Reading the predicted interface of a minibinder against an archaeal RNA polymerase subunit F

The target is DNA-directed RNA polymerase subunit F from Candidatus Lokiarchaeota archaeon, possibly one domain of it. The binder is a 65-residue minibinder that grips it with two helices.

Target sequence: MISFHKKIIDEEILTLAEVKKILDKRSDGDPEELSYLQKMTYNYVNDFSKLSLEDTLKFRDELMSEFDIPIEIATQMVNFRDLPEVIQELDIFFKKTSVRLSKEQKEKLLEVILKYKEKMEDFE
Starting binder sequence: GSEEMEELEKDVAEFAENIQEMRALLKEGSAEAKEKFWDLQRASLRGTAKVVRLMELEDEEAAAQ

Here is the predicted structure of the unmutated complex.
Amino acid sequence: MISFHKKIIDEEILTLAEVKKILDKRSDGDPEELSYLQKMTYNYVNDFSKLSLEDTLKFRDELMSEFDIPIEIATQMVNFRDLPEVIQELDIFFKKTSVRLSKEQKEKLLEVILKYKEKMEDFE
Amino acid sequence: GSEEMEELEKDVAEFAENIQEMRALLKEGSAEAKEKFWDLQRASLRGTAKVVRLMELEDEEAAAQ
């Protein structure tokens, strides 16, 4: 399998951590290898990707498996550096979606969010 | 493909514009701006993958010369 990323990219969603890894490799030792649009993308992913790739994928998997959050919304959540720390701010994620969480589920979701926000602080 | 590359180039340019708007919305920081950011991020969700795909196609064309 020569280009696993090639087929997935055409039809699937990448986390910013995955894109960061790709662009880190592309730019290694020669930042002039990145075009203007690639540089804009690289700056964007570096601003927002504040977890390791491993933790980013674990976070998305937890969101999807424990709460039945669709991959699109889960990927948005793990790509967002300013995740809410209070329950009343969780609704922004699910407006205009079919996702419905009970109050108990929202409390559990906030616990997962805070766990990964703590790892973001350790990412340095 | 030439047609695939042309569509990707258009989509990547649009994504770059969306990045600039997303940054402006975060700078504003109002509740309405945060909602617009979230919606725009979803609309742009595949944009980073398109940047990577365009990069791979350009590399493949260069290697084929």

The site has two main parts. One is a largely greasy surface made by target residues L16, V19, I22, L23, L37, M40, T41, Y44 and F48. The other centres on target Q76, M77, F80, I92 and F93. Charged target residues sit around them: R26, D47, D82, E89, K95 and K96. In the starting binder, helix 1 lays V12, F15, A16, I19, M22 and L26 against the first part. Helix 2 puts W38 into the second part and runs T48, A49, V51, V52 and M55 along the first.

Every structure here is a computer prediction, and the verdicts on binding come from scoring those predicted interfaces, not from the lab. "The parent sequence" means the best design so far, and each trial starts from it.

1. Trial 1 is R42L/T48E/E58D. Taken on its own, this set appears to disfavor binding in the model, so the parent sequence stays. Binder R42 hydrogen-bonds to target Q76 and packs on it; L42 only packs. T48 sits on target V19, and E48 lies against L16 and V19. D58 has no steady contact, and E58 had only a marginal one. My inference is that a charge at 48 is a poor match for two greasy side chains, but the edits aren't separated.

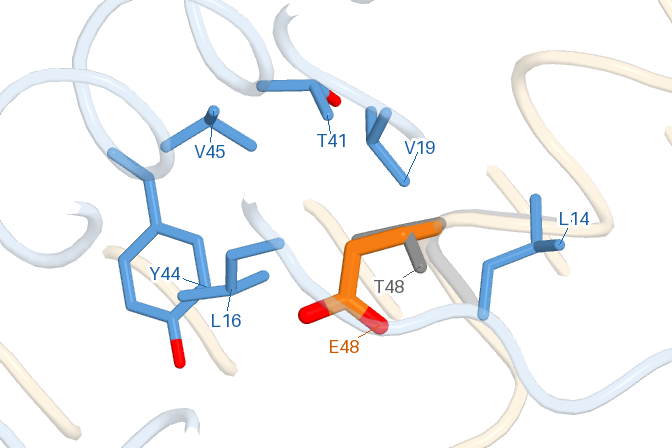
Close-up of T48E near target L16, V19 and Y44, with the old side chain in gray, the new one in orange and the target's residues in blue. Throughout, dashed lines are the polar contacts of just the one model drawn; only those that persist from model to model count as bonds in the text.

2. Trial 2 is E4L/V12E/E58F. The set is likely a setback, by prediction, and isn't carried forward. Binder V12 packs on target L37, and E12 stays there but brings a charge to a greasy neighbor, which is a plausible cost. L4 just grazes target I2 and K6, while F58 finds no steady partner. Binder K50 gains a salt bridge with target D10, and that evidently doesn't make up the difference.

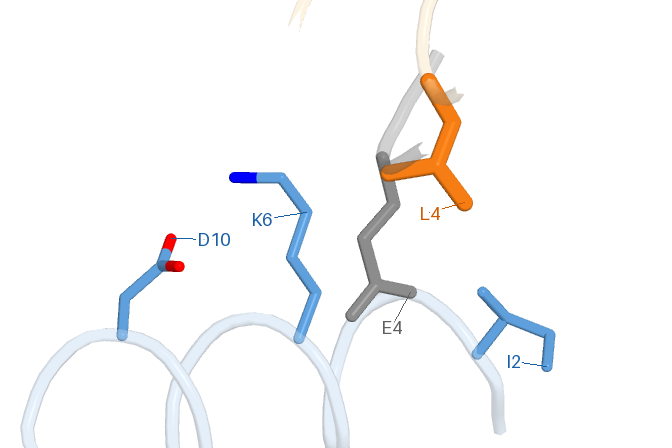
Close-up of E4L near target I2, K6 and D10.

3. Trial 3 is M22E/E35L/L45K. Binder with M22E/E35L/L45K — predicted to be a weaker hit than the parent sequence, which stays. E22 still packs on target Y44 and adds a hydrogen bond to it. L35 loses the salt bridge that E35 makes with target K95. K45 keeps only a slight touch on Q76, where L45 also packs on I13, E72 and T75. Losing the acid opposite K95 may be part of the cost, though three edits moved at once.

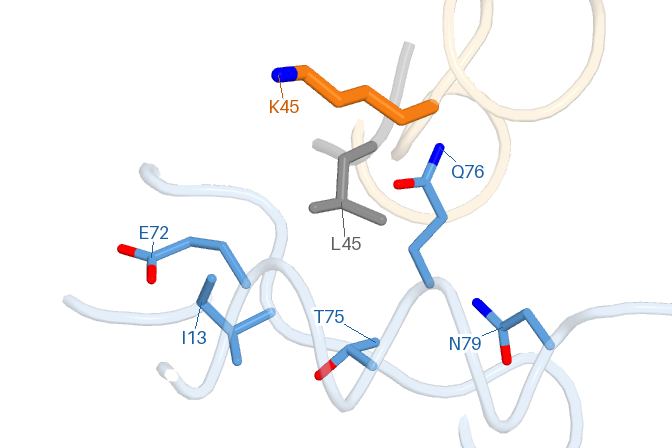
Close-up of L45K near target I13, E72, T75 and Q76.

4. Trial 4 is E4D/Q20K/R46Q. If I had to sum up the set in a word, it'd be worse, as predicted, and the parent sequence stays. Binder R46 packs on target I13 and pairs with E72; Q46 does neither. K20 no longer packs on target M40, and D4 makes only glancing contacts. The whole pose also shifts. Glutamine has no charge to offer E72, which could explain some of the loss.

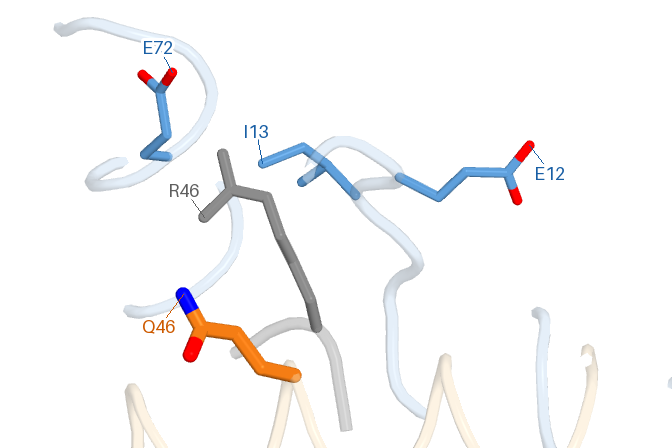
Close-up of R46Q near target E12, I13 and E72.

5. Trial 5 is F37Y/R42F/R53K. Should the set be adopted, the target is predicted to be held more weakly, so it's dropped. Y37 packs on target F48 and F80 just as F37 does. F42 still packs on Q76 but lacks the hydrogen bond of R42, and K53 loses the packing of R53 on I9. One guess is that the added hydroxyl at 37 is unwelcome between two aromatic rings, but nothing here isolates it.

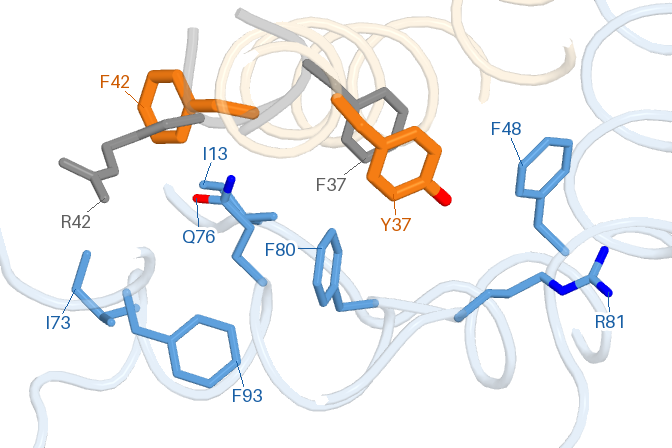
Close-up of R42F and F37Y near target F48, Q76, F80 and R81.

6. Trial 6 is R53K/E56V/D59E. According to the prediction, the set makes the binder no better or worse at holding the target, and the parent sequence is kept. K53 brushes target I9 where R53 packs on it. V56 picks up faint touches on H5 and I9. E59 keeps the salt bridge that D59 makes with target R26, and packs on it too. Keeping the same charge at 53 and 59 probably helps make these swaps mild.

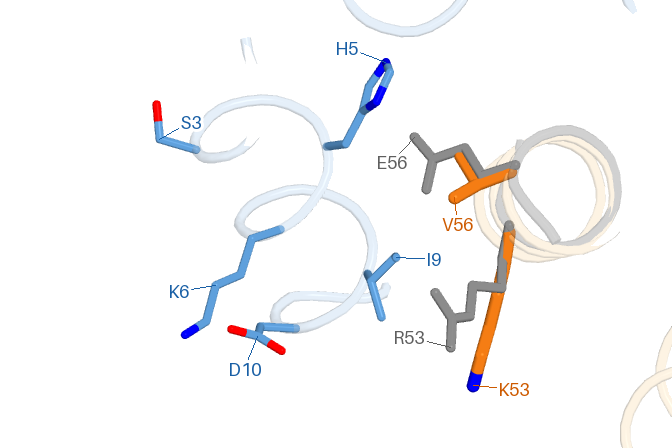
Close-up of R53K and E56V near target H5, I9 and D10.

7. Trial 7 is L45H alone. Taken on its own, L45H appears to favor binding in the model, and H45 joins the parent sequence. The contacts don't make this obvious. Binder L45 packs on target I13, E72, T75 and Q76, while H45 keeps only Q76. The pose shifts: W38 gains a side-chain hydrogen bond to the backbone of target D82 and packing on P84, but E35 loses its salt bridge with K95. The cause of the gain stays open.

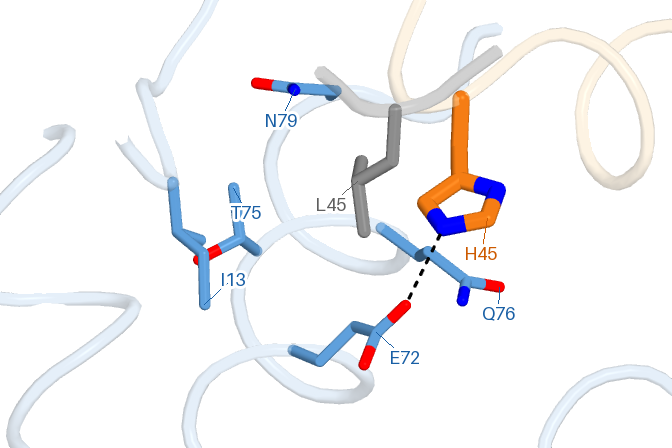
Close-up of L45H near target I13, E72, T75 and Q76.

8. Trial 8 is R23H alone. R23H is likely a setback, by prediction, so the parent sequence keeps R23. That arginine forms a salt bridge with target D47 and hydrogen-bonds to the backbone of N43. H23 merely grazes D47 and F48. Histidine is shorter and carries less positive charge, so a weaker hold on D47 is a reasonable inference. Binder W38 also loses its contacts with D82 and P84.

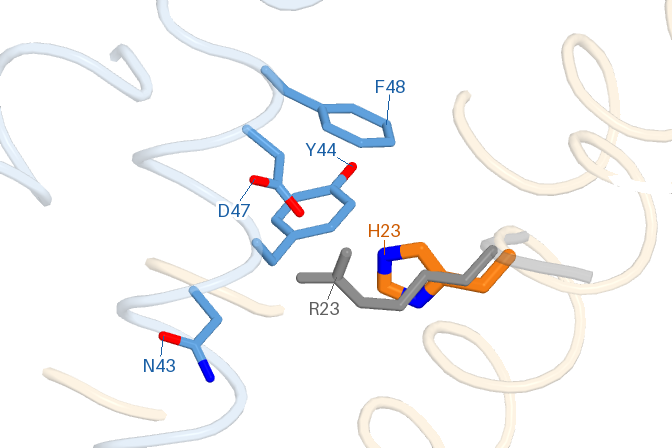
Close-up of R23H near target N43, Y44, D47 and F48.

9. Trial 9 is N18D/R23H/F37L. Binder with N18D/R23H/F37L — predicted to be a stronger hit than the parent sequence, and all three edits are carried forward. Here H23 packs on target Y44, D47 and F48 and hydrogen-bonds to D47. L37 packs on F48 and F80, where F37 had F48 and R81. D18, like N18, touches nothing. Since R23H alone is predicted to hurt, the gain depends on its company; a greasy L37 between two aromatic residues is a plausible contributor, not a proven one.

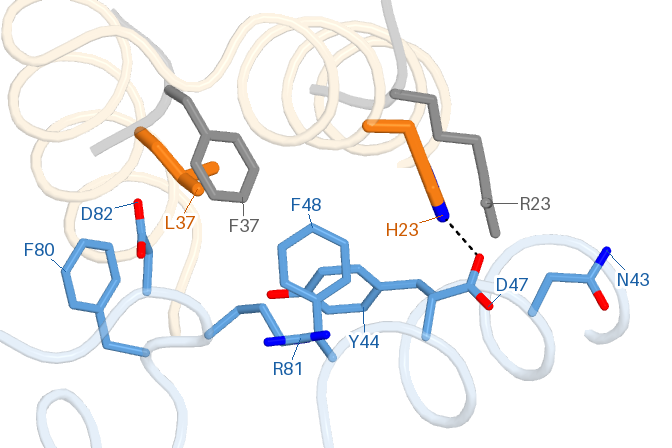
Close-up of R23H and F37L near target Y44, D47, F48 and F80.

10. Trial 10 is A49M alone. If I had to sum up A49M in a word, it'd be worse, as predicted, and A49 stays. The alanine lightly touches target E12 and L14. M49 packs on both and on I9 as well, so more contact doesn't bring a better result. Binder H45 loses its hydrogen bond to target Q76. Perhaps the longer side chain is simply too bulky for this spot.

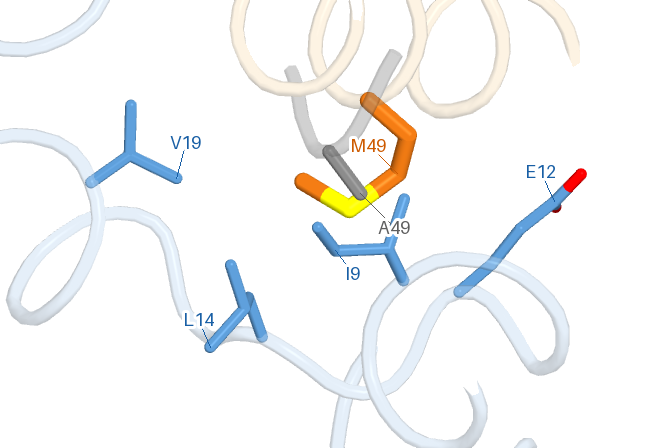
Close-up of A49M near target I9, E12 and L14.

11. Trial 11 is W38Y/T48V/M55Y. Should the set be adopted, the target is predicted to be held more weakly, so the parent sequence stays. V48 and Y55 keep the same target partners as T48 and M55. The clearer change is at 38: W38 packs on target Q76, M77, F80, I92 and F93 and hydrogen-bonds to the backbone of I92. Y38 loses M77 and that bond, gaining one to Q76. The smaller ring probably fills the site less well.

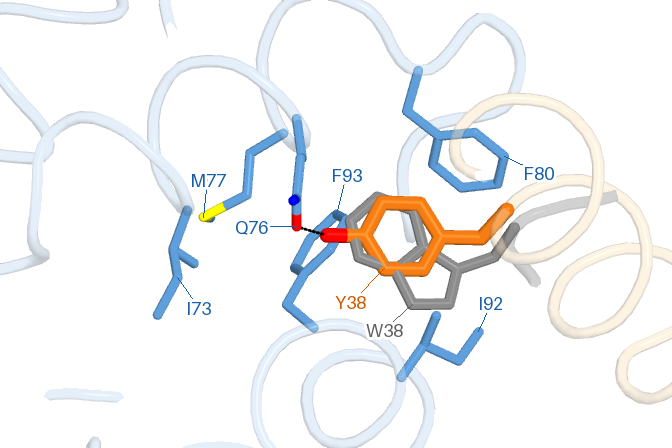
Close-up of W38Y near target Q76, M77, F80, I92 and F93.

12. Trial 12 is I19V/L37Y/R42V. According to the prediction, the set makes the binder worse at holding the target, and none of it is kept. V19 holds the partners of I19, target M40 and Y44. Y37 keeps F48 and F80 and adds R81 and D82, with a hydrogen bond to the backbone of R81. V42 scarcely meets Q76. H23 loses its packing on Y44. The local contacts don't explain the drop, though tyrosine again brings a polar group to a greasy spot.

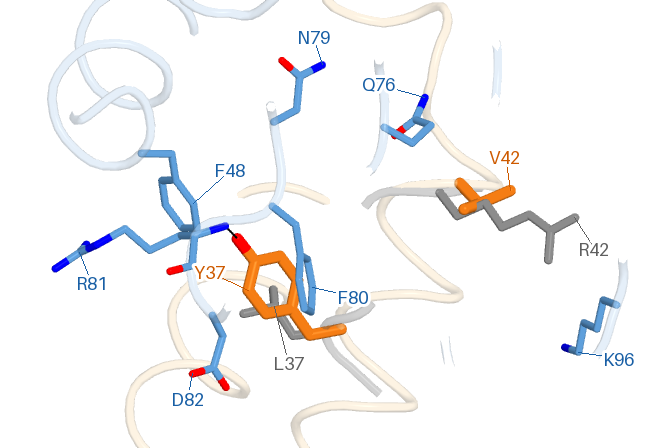
Close-up of L37Y and R42V near target F48, Q76, F80 and R81.

13. Trial 13 is R42E alone. Taken on its own, R42E appears to disfavor binding strongly in the model, so R42 stays. In this parent sequence R42 only skims target Q76, K96 and T97, and E42 actually packs on Q76. But the pose shifts, and helix 1 loses ground: I19 and Q20 come off M40, and H23 comes off Y44. Why an acid here should cost so much, with lysines nearby, the contacts don't say.

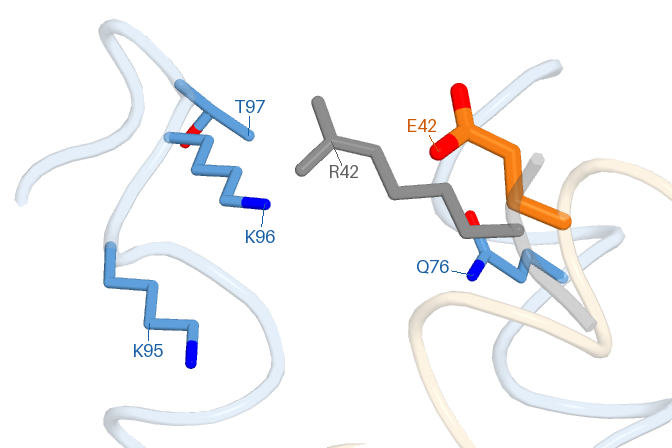
Close-up of R42E near target Q76, K95, K96 and T97.

14. Trial 14 is E35D/M55E/E58L. The set is likely a large setback, by prediction, and is discarded. D35 keeps the salt bridge with target K95, and L58 has no steady contact. Position 55 changes most: M55 packs on target L23, R26 and Q38, while E55 keeps only Q38 and adds a hydrogen bond to S35. Giving up greasy contact with L23 for a charge is the likeliest cost.

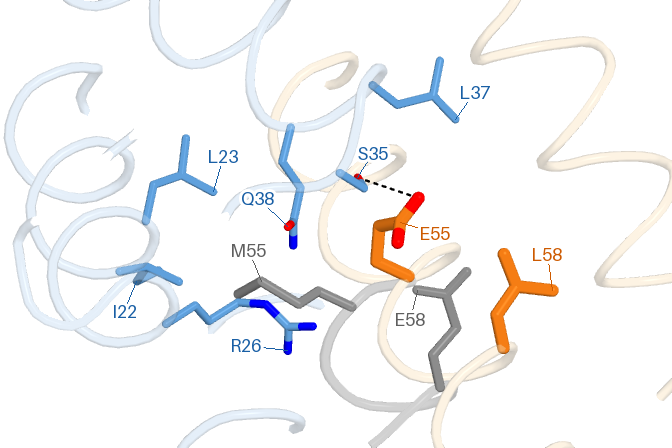
Close-up of M55E and E58L near target L23, R26, S35 and Q38.

15. Trial 15 is I19V/K34G/Q41V. Binder with I19V/K34G/Q41V — predicted to be a much weaker hit than the parent sequence, which stays. V19 again matches I19 in its partners. K34 forms salt bridges with target D82 and E89, and G34 has no side chain to do so. Q41 hydrogen-bonds to Y44 and to the backbone of N79, while V41 only packs on F80. Those lost polar links fit the result, though they can't be weighed separately.

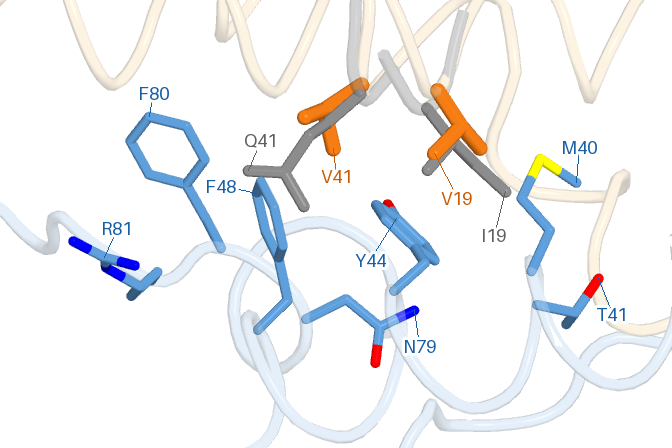
Close-up of Q41V and I19V near target M40, Y44, N79 and F80.

16. Trial 16 is M22P/E35K/L37E. If I had to sum up the set in a word, it'd be worse, and by a large predicted margin, so the parent sequence stays. P22 loses the packing of M22 on target Y44. K35 loses the salt bridge with K95, a residue of its own charge. E37 leaves F48 and sits near D82, also of like charge. The pose shifts as well. Proline tends to disrupt helices, so several faults may add up.

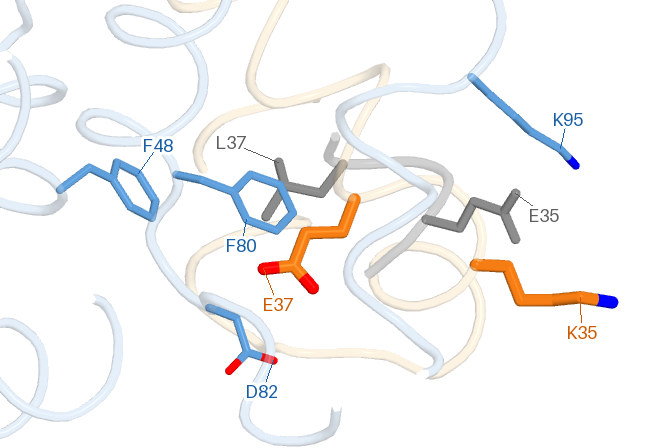
Close-up of L37E and E35K near target F48, F80, D82 and K95.

17. Trial 17 is G1S/R42V/S44H. Should the set be adopted, the target is predicted to be held more tightly, and all three edits join the parent sequence. V42 packs on target Q76, which R42 only skimmed. S1 and H44 touch nothing, as before. Elsewhere, binder D39 gains a salt bridge with K95 and T48 gains packing on L16 and V45, while H45 loses its hydrogen bond to Q76. The better packing at 42 may help, but R42V also sits in the weaker set of trial 12.

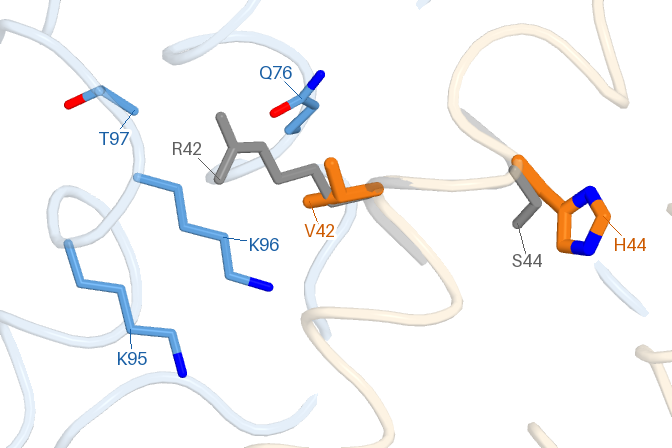
Close-up of R42V and S44H near target Q76, K95, K96 and T97.

18. Trial 18 is T48F alone. According to the prediction, T48F makes the binder worse at holding the target, and T48 stays. F48 of the binder still packs on target L16, V19, T41 and Y44, losing only V45. The losses lie further off: F15 leaves Y44, and K34 gives up its salt bridge with E89 and its packing on I92. A bulky ring may be too large here and disturb its surroundings.

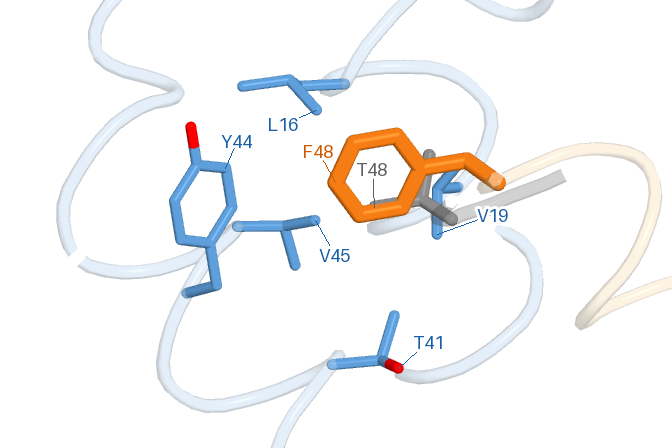
Close-up of T48F near target L16, V19, T41, Y44 and V45.

The overall best is the sequence from trial 17, predicted to be far better than the start. It carries G1S, N18D, R23H, F37L, R42V, S44H and L45H.

Final binder sequence: SSEEMEELEKDVAEFAEDIQEMHALLKEGSAEAKEKLWDLQVAHHRGTAKVVRLMELEDEEAAAQ

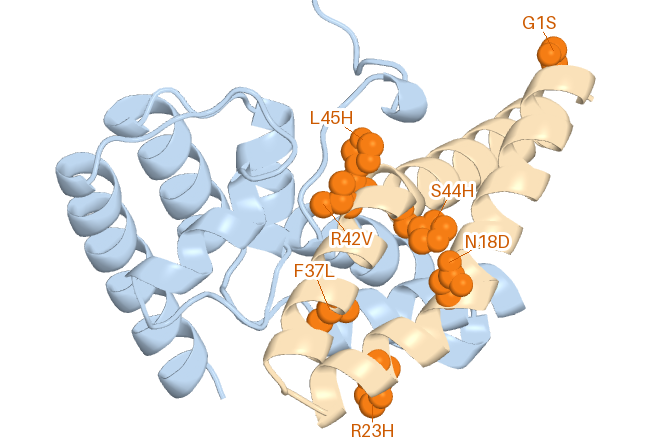
The whole final complex, with the target in pale blue, the binder in pale orange and the side chains that differ from the start as orange spheres.

What does this target want from a binder? The predictions favor a greasy helix 1 face, with V12, F15, A16, I19, M22 and L26 against target L37, M40, Y44 and F48. Charges at 12 and 22 appear only in weaker sets.

On helix 2, they favor a large aromatic at 38 for target M77, F80, I92 and F93, and a greasy, non-polar side chain at 37. Leucine arrives there in a stronger set, while tyrosine and glutamate appear only in weaker ones. Position 55 seems to want methionine's greasy reach to L23. Positions 48 and 49 are best kept small: T48F and A49M each hurt alone, even with most or all contacts kept.

Polar partners matter around the rim. K34 faces D82 and E89, E35 and D39 face K95, and Q41 bonds to Y44 and N79. Replacements at 34, 35 and 41 come only in weaker sets, so the cost of each is unsettled. At 45, histidine beats leucine on its own.

Two positions depend on context. H23 is worse alone but part of a stronger set, and V42 appears in both a weaker and a stronger set. Glutamate at 42 is the clearest thing to avoid. Conservative swaps at 53 and 59, with valine at 56, look tolerable together. S1, D18 and H44 touch nothing, so their contribution remains unknown.